# Side-chain substitutions in a nanobody against a Roadblock/LAMTOR2 domain

The target was a Roadblock/LAMTOR2 domain-containing protein from unclassified Chloroflexota, possibly a single domain of it: MKEVQRIIRELGASEGFSTVVLTDASGLPMATSEDFEAAQALAAIVAEVLRVAQRAGERLDMTDLTEIMLLSQDAQRGVLYRQFQAGERHLVLAMVIQPNHAYWQATSQIIQQIQQLLWK

The starting binder was a 117-residue nanobody: EVQLVESGGGLVQPGGSLRLSCAASGGTDDIYSMGWFRQAPGKEREFVAAILWDNGLTAYADSVKGRFTISADNSKNTAYLQMNSLKPEDTAVYYCAKISLDGRDDWGQGTLVTVSS

Co-folded model of the target and the binder:
Amino acid sequence: MKEVQRIIRELGASEGFSTVVLTDASGLPMATSEDFEAAQALAAIVAEVLRVAQRAGERLDMTDLTEIMLLSQDAQRGVLYRQFQAGERHLVLAMVIQPNHAYWQATSQIIQQIQQLLWK
Amino acid sequence: EVQLVESGGGLVQPGGSLRLSCAASGGTDDIYSMGWFRQAPGKEREFVAAILWDNGLTAYADSVKGRFTISADNSKNTAYLQMNSLKPEDTAVYYCAKISLDGRDDWGQGTLVTVSS
């Protein structure tokens, strides 16, 4: 438990990231960055975001949608939701990012670390 | 096999109070969080409250802030939801959920709360 929380707090402190939360598919938070109220705001809509992604995937015949990015009009801020499996768990990493910073590799490495910790 | 047991639901008048309990019995080693969701007839299940196990930080849905308080007894692997100033719109089946390292991430069977005159 402490290690997953450390990983999420470190990601939230990294360049190009700010608010980060790890949830299950229902939005129950399990680890957050230090700004818990903002992290809870991201977690609160996880279930709705996943439902929209599922509906879009069904209509577009795209069954493997894993990322949803919401960009501000000037594209200086983004909200990224990445869903993934860790063992039998369906988890969601939700975060506020700066889209012009390299975020994909950093988030993928974090997901791999979480998957190794929760592989069961 | 059910690893979460909710209790404390019932019928209460508007303005009244109830205290829900959720006891975890399996997969209690290394709990990340526990929380409550609710589902009214014909509506989708919605988040109510959560507590992070390590630091005791709490989160609430806007509709219940100031009226509901989530707490935990780590020695008993139990979460509580104190519900004050209850309104008819709080009527729902309340489900407990947890995330833990060793256990199945499951829902309880639910406990019915009815707020009616």

Residues are numbered sequentially along each chain, without an antibody numbering scheme. Every structure and binding verdict here came from calculation, and none from experiment.

The site centred on the target's Leu28, Pro29 and Met30, a hydrophobic stretch running from a loop into a strand. Around it lay the N-terminal residues, the helical Phe36 and Gln40, and the strand residues Asp24 and Arg89. All three CDRs and part of the nanobody framework made contact. Each candidate was built on the template, the best design up to that point, and compared with it.

## Ser33 to Tyr and Asn55 to Gly

Changing Ser33 to Tyr and Asn55 to Gly was predicted to be strongly deleterious. In CDR1, Ser33 had hydrogen-bonded to the backbone of target Pro29, while Asn55 in CDR2 only grazed target Gln5 and Arg9. The candidate could not be placed reliably, and neither substitution could be blamed individually.

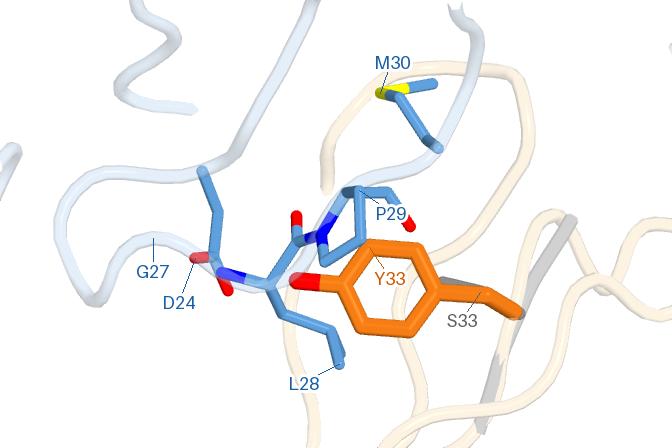
Ser33 to Tyr, overlaid on the earlier pose near target Leu28, Pro29 and Met30, with the old side chain gray, the new one orange and target residues blue. Only one of the repeated predictions is pictured each time, with dashes for its possible hydrogen bonds; the description keeps to bonds found in a majority of the models.

## Leu52 to Val and Ile99 to Trp

With Leu52 to Val and Ile99 to Trp, predicted affinity decreased sharply. Leu52 in CDR2 had covered target Pro29 and Met30, and Ile99 in CDR3 had rested against target Asp24, Leu28 and Met30. No dependable pose emerged. Shortening one side chain while enlarging the other may have spoiled the fit around Met30.

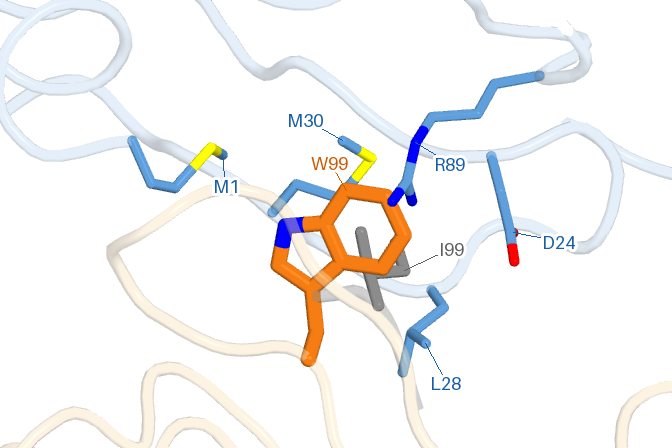
Ile99 to Trp, with target Asp24, Leu28, Met30 and Arg89.

## Leu52 to Thr

Leu52 to Thr alone came out far behind in the prediction, again without a trustworthy pose. Threonine is shorter and more polar, so it probably could not replace leucine's hydrophobic contact with target Pro29 and Met30.

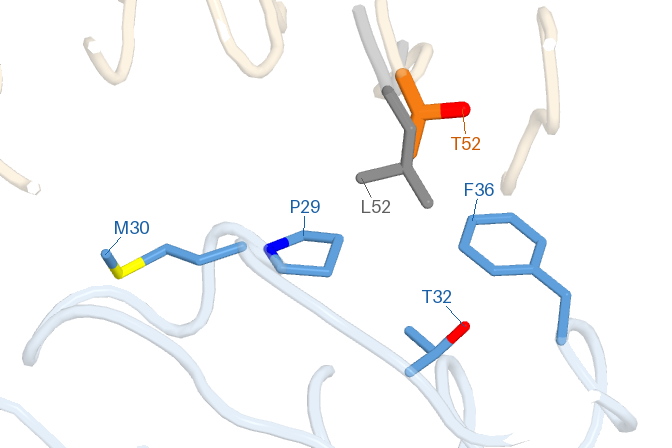
Leu52 to Thr beside target Pro29, Met30, Thr32 and Phe36.

## Asn55 to Glu

Asn55 to Glu was strongly favored by the calculation. Where asparagine had only brushed the target's N-terminal helix, the longer glutamate settled against Gln5. Binder Asp54 also gained contact with target Lys2, and binder Lys65 formed a salt bridge with target Glu37, although binder Glu44 lost its packing against target Arg51. Extra reach and negative charge plausibly suited a region bearing Lys2 and Arg9. This candidate became the template.

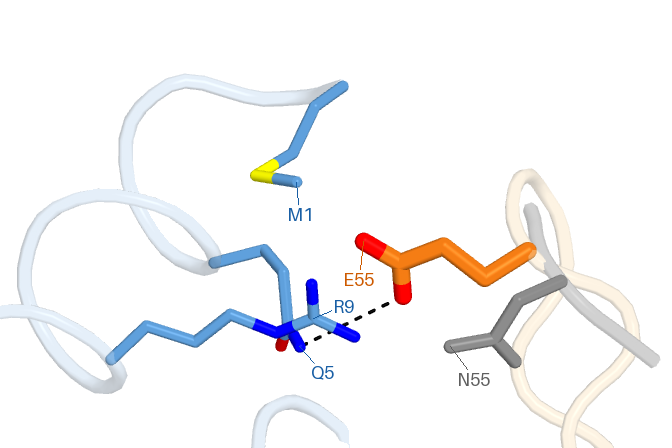
Asn55 to Glu near target Met1, Gln5 and Arg9.

## Ser33 to Ile and Asp105 to Trp

The predicted effect of Ser33 to Ile with Asp105 to Trp was strongly negative. Isoleucine lacks the hydroxyl that serine could offer the backbone of target Pro29. Asp105 in CDR3, originally paired with target Arg89, sat near the like-charged target Asp24 in this template. The candidate's placement was too uncertain to show what either new side chain did.

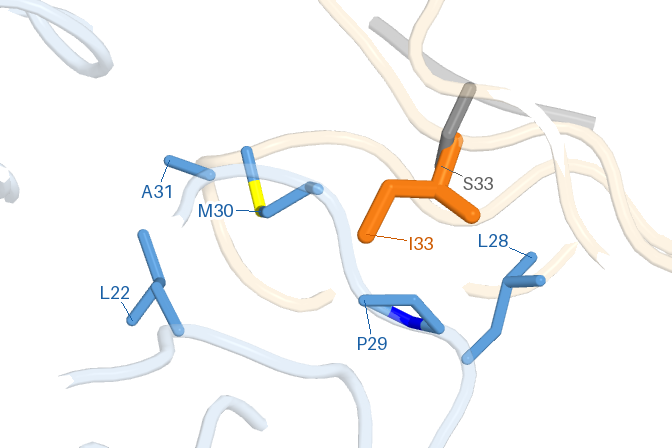
Ser33 to Ile, superimposed on the earlier pose beside target Leu28, Pro29, Met30 and Ala31.

## Asp54 to Gly and Thr58 to Leu

Two CDR2 substitutions, Asp54 to Gly and Thr58 to Leu, lowered predicted affinity considerably. Asp54 had formed a salt bridge with target Lys2, whereas glycine made no lasting contact. Thr58 had skimmed target Phe36, and Leu58 instead made a backbone hydrogen bond to target Gln40. The pose shifted, and binder Ile31 and Tyr32 also let go of Lys2. Losing that anchorage may have outweighed the new bond.

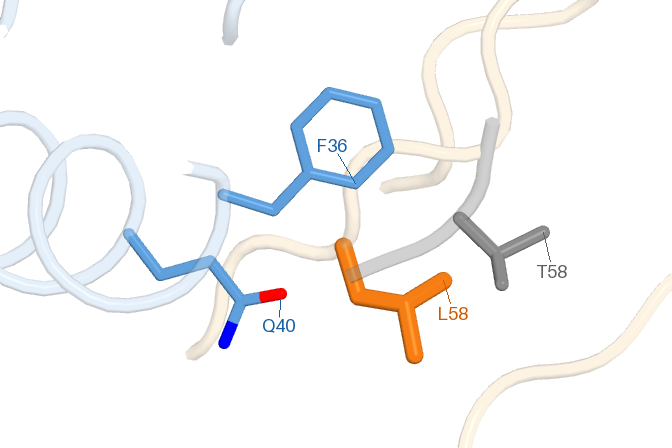
Thr58 to Leu, with target Phe36 and Gln40.

## Asp105 to Gly

Asp105 to Gly was heavily disfavored by the calculation. It removed an apparent repulsion with target Asp24, but glycine made no persistent contact and the binder moved, losing the CDR1 contacts with target Lys2 and Val4. The local contacts did not explain the penalty, though aspartate may have helped hold CDR3 in shape.

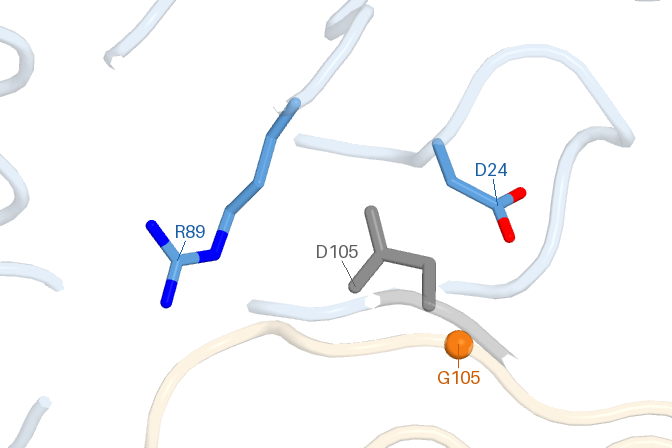
Asp105 to Gly near target Asp24 and Arg89.

## Leu52 to Gly

Leu52 to Gly was predicted to be highly deleterious. In this template the leucine touched target Pro29, Met30 and Phe36, and without it no convincing complex formed. As with threonine, the likely cause was lost hydrophobic bulk.

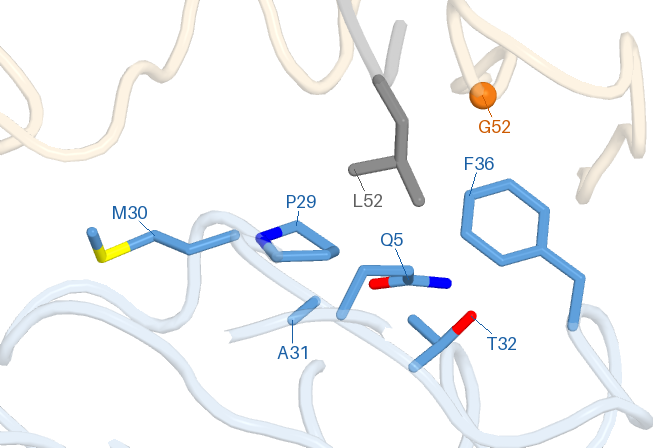
Leu52 to Gly, facing target Pro29, Met30 and Phe36.

## Ser33 to Tyr and Ile99 to Met

Ser33 to Tyr, now paired with Ile99 to Met, fell far behind in the prediction. Tyr33 kept the hydrogen bond to the backbone of target Pro29 and added packing against Pro29 and Phe36. Met99 retained target Leu28 and Met30 but lost Asp24. The binder shifted, drawing its Tyr32 away from target Lys2 and Val4. The aromatic ring could thus be accommodated, but perhaps only by displacing CDR1.

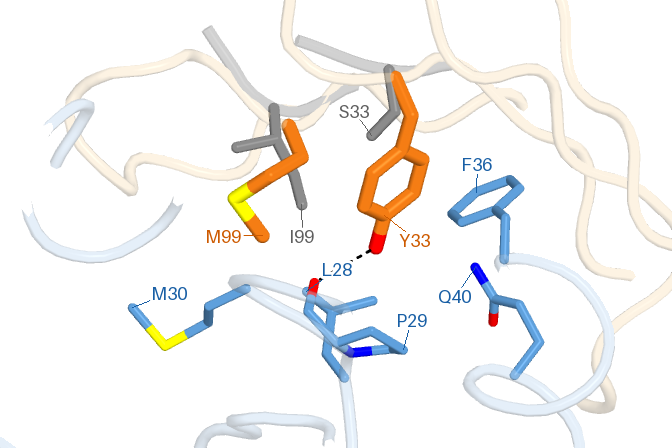
Ile99 to Met and Ser33 to Tyr, with the old binder laid onto the new pose beside target Leu28, Pro29, Met30 and Phe36.

## Tyr32 to Val and Leu52 to Phe

For Tyr32 to Val with Leu52 to Phe, the predicted effect was large and negative. Tyr32 had spanned target Lys2, Val4, Met30 and Leu118, but valine reached only Met1 and Met30. Phe52 kept target Pro29 and Met30 while exchanging Phe36 for Ala31. Binder Ile31 and Asp54 lost Lys2, and new framework contacts with target Arg51 and Arg55 apparently did not compensate.

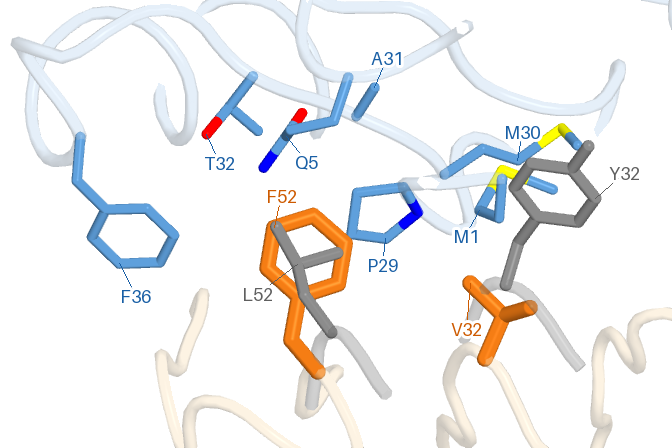
Leu52 to Phe and Tyr32 to Val, with target Met1, Pro29, Met30, Ala31 and Phe36.

## Tyr32 to Gln and Ile99 to His

Predicted affinity dropped steeply with Tyr32 to Gln and Ile99 to His. Histidine preserved isoleucine's contacts and added hydrogen bonds to target Asp24 and the Leu28 backbone. Glutamine, however, touched only target Met1, and binder Ile31 and Asp54 again released Lys2. The resemblance to the valine candidate suggested that tyrosine's broad ring mattered, although neither pair isolated it.

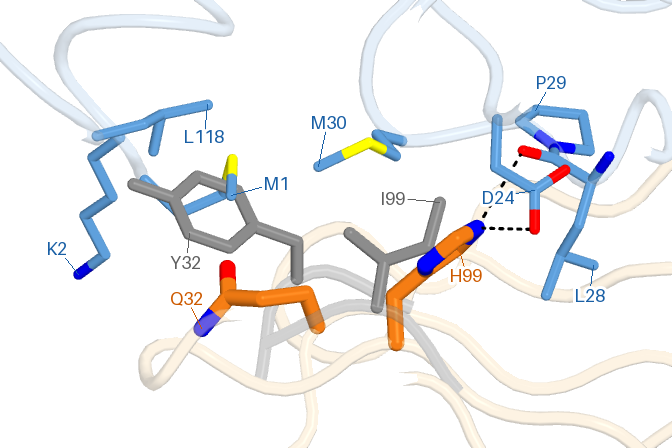
Ile99 to His and Tyr32 to Gln, with target Met1, Lys2, Asp24, Leu28 and Met30.

## Glu55 to Arg

Glu55 to Arg was strongly disfavored by the calculation. Glutamate had lain against target Gln5, whereas arginine brought a positive charge close to target Arg9, and the CDR1 contacts with target Lys2 and Val4 disappeared. Repulsion was a reasonable explanation, consistent with the earlier predicted gain from an acid here.

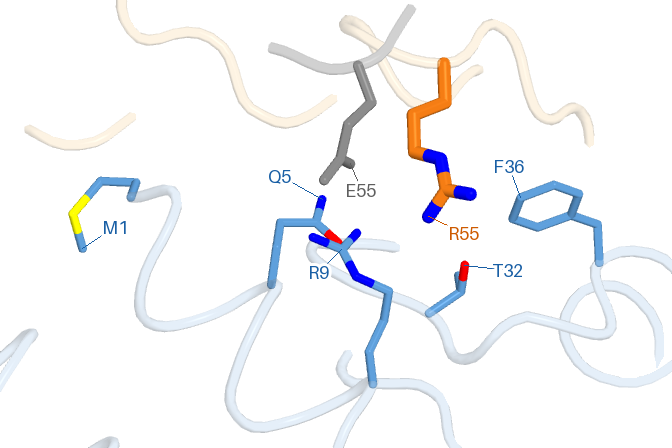
Glu55 to Arg near target Gln5 and Arg9.

## Ala50 to Val and Gly103 to Ala

Ala50 to Val together with Gly103 to Ala was predicted to be beneficial. In CDR2, Ala50 had touched only target Pro29, while valine also reached Leu28 and Phe36. In CDR3, Ala103 nestled against target Glu88 and Arg89, which glycine had scarcely met. Binder Asp102 gained a backbone hydrogen bond to Arg89, though binder Lys98 came near that like charge. Either small enlargement could have filled spare room, and both were carried into the new template.

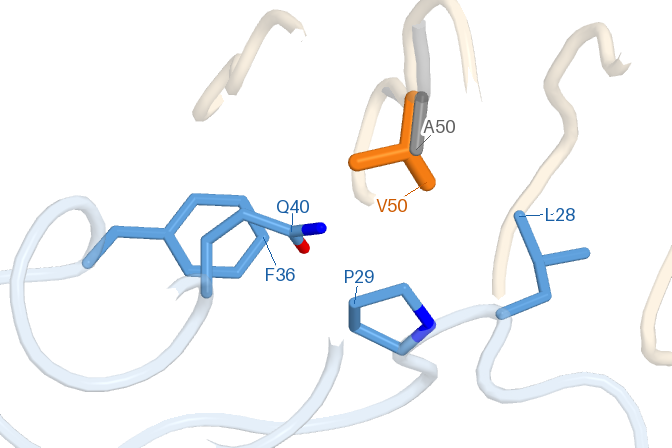
Ala50 to Val, with target Leu28, Pro29, Phe36 and Gln40.

## Ile99 to Leu

Ile99 to Leu came out behind in the prediction, by a clear but not large margin. Leucine kept target Asp24, Leu28 and Met30 but traded Arg89 for Pro29. Binder Tyr32, Phe37 and Val50 lost contact with target Leu118, Ser26 and Leu28, respectively. Since these side chains are isomers, branching rather than size probably made the difference.

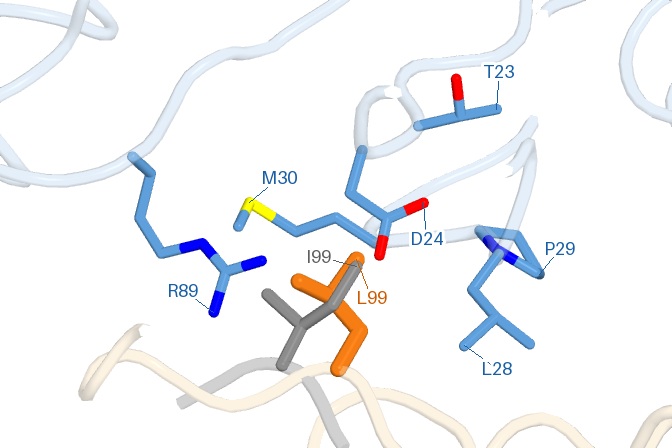
Ile99 to Leu among target Asp24, Leu28, Pro29, Met30 and Arg89.

## Ser100 to Val

Ser100 to Val in CDR3 decreased predicted affinity substantially. Its backbone hydrogen bond to target Arg89 survived, and binder Leu101 and Ala103 added their own. Farther away, binder Tyr32 lost target Leu118 and binder Asp54 lost its packing against target Lys2. These contacts gave no clear reason for so large a penalty.

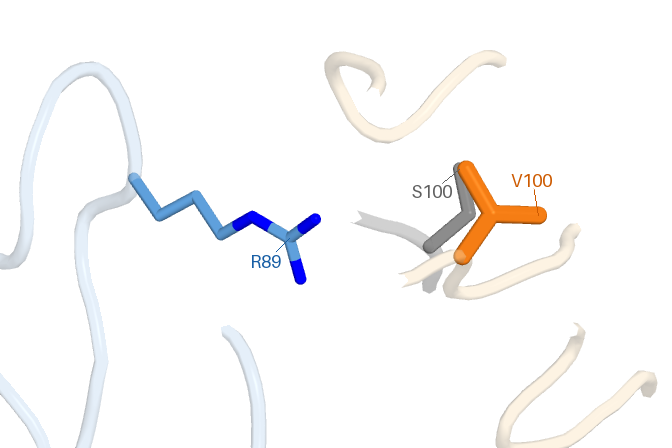
Ser100 to Val beside target Arg89.

## Glu55 to Phe and Leu57 to Phe

Changing both Glu55 and Leu57 to Phe was predicted to be severely deleterious. In this template Glu55 formed a salt bridge with target Arg9, and phenylalanine kept only the Gln5 contact. Phe57 spread from target Phe36 onto Pro29, Thr32 and Gln40, but the pose moved and binder Ser33 lost its hydrogen bond to Pro29. The extra aromatic surface seemingly could not offset the missing polar interactions.

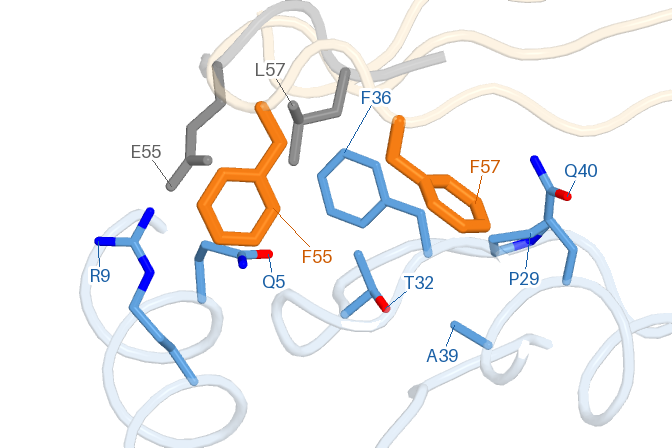
Leu57 to Phe and Glu55 to Phe, with target Gln5, Arg9, Pro29, Phe36 and Gln40.

## Ser33 to Arg and Ala97 to Pro

Ser33 to Arg with Ala97 to Pro had a strongly negative predicted effect. Ser33 had bonded to the backbone of target Pro29, and Ala97 had only lightly touched target Leu28. No credible pose was found. Arginine may have crowded the interface, or proline may have distorted the base of CDR3.

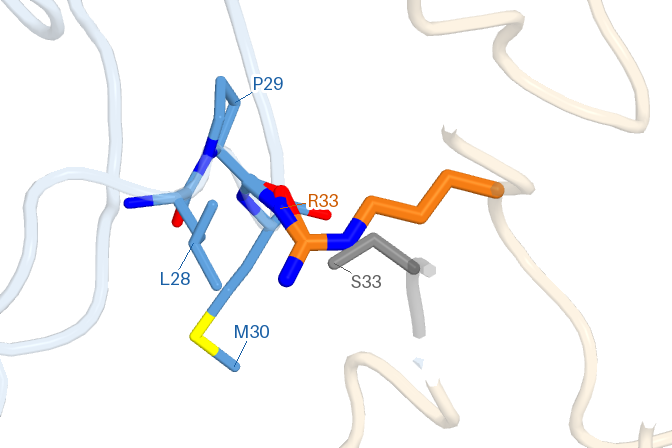
Ser33 to Arg near target Leu28, Pro29 and Met30.

## Thr58 to Ser

Thr58 to Ser was predicted to be neutral. Both residues only grazed target Phe36, so the methyl group appeared to contribute little. The salt bridge between binder Glu55 and target Arg9 disappeared without an evident cost. The template stayed unchanged.

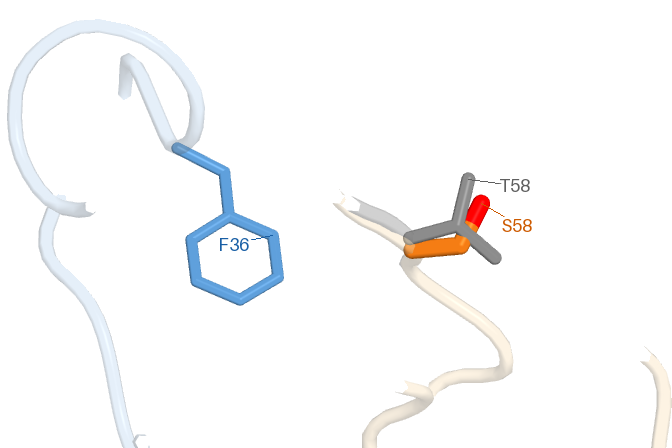
Thr58 to Ser beside target Phe36.

## The final design and what the target wanted

The best design carried Ala50 to Val, Asn55 to Glu and Gly103 to Ala. It came out far ahead of the start in the prediction, with a confidently modelled interface.

Final sequence: EVQLVESGGGLVQPGGSLRLSCAASGGTDDIYSMGWFRQAPGKEREFVAVILWDEGLTAYADSVKGRFTISADNSKNTAYLQMNSLKPEDTAVYYCAKISLDARDDWGQGTLVTVSS

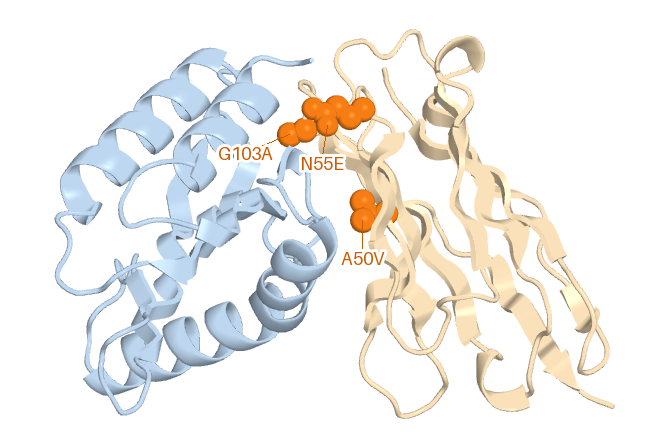
The final complex, with the target pale blue, the binder pale orange and the side chains that differ from the start as orange spheres.

The predictions favored closely fitted hydrophobic side chains over the target's Leu28, Pro29, Met30 and Phe36: leucine at binder position 52, isoleucine at 99 and probably valine at 50. Toward the target's N-terminus, they favored binder Tyr32 across Lys2, Val4, Met30 and Leu118, with acidic residues at binder positions 54 and 55 facing Lys2, Gln5 and Arg9. The evidence was most direct for Glu55, although its salt bridge seemed dispensable. Near target Arg89, the preferred CDR3 had Ser100, Ala103 and Asp105.

The calculations argued against shrinking binder Leu52, putting a positive charge at 55, or replacing Ser100 with valine or Asp105 with glycine. Every candidate that enlarged binder Ser33 or replaced Tyr32 also fared poorly, though always alongside another substitution. New local contacts were not enough: several disfavored candidates gained them while losing their hold on target Lys2, Val4 or Leu118.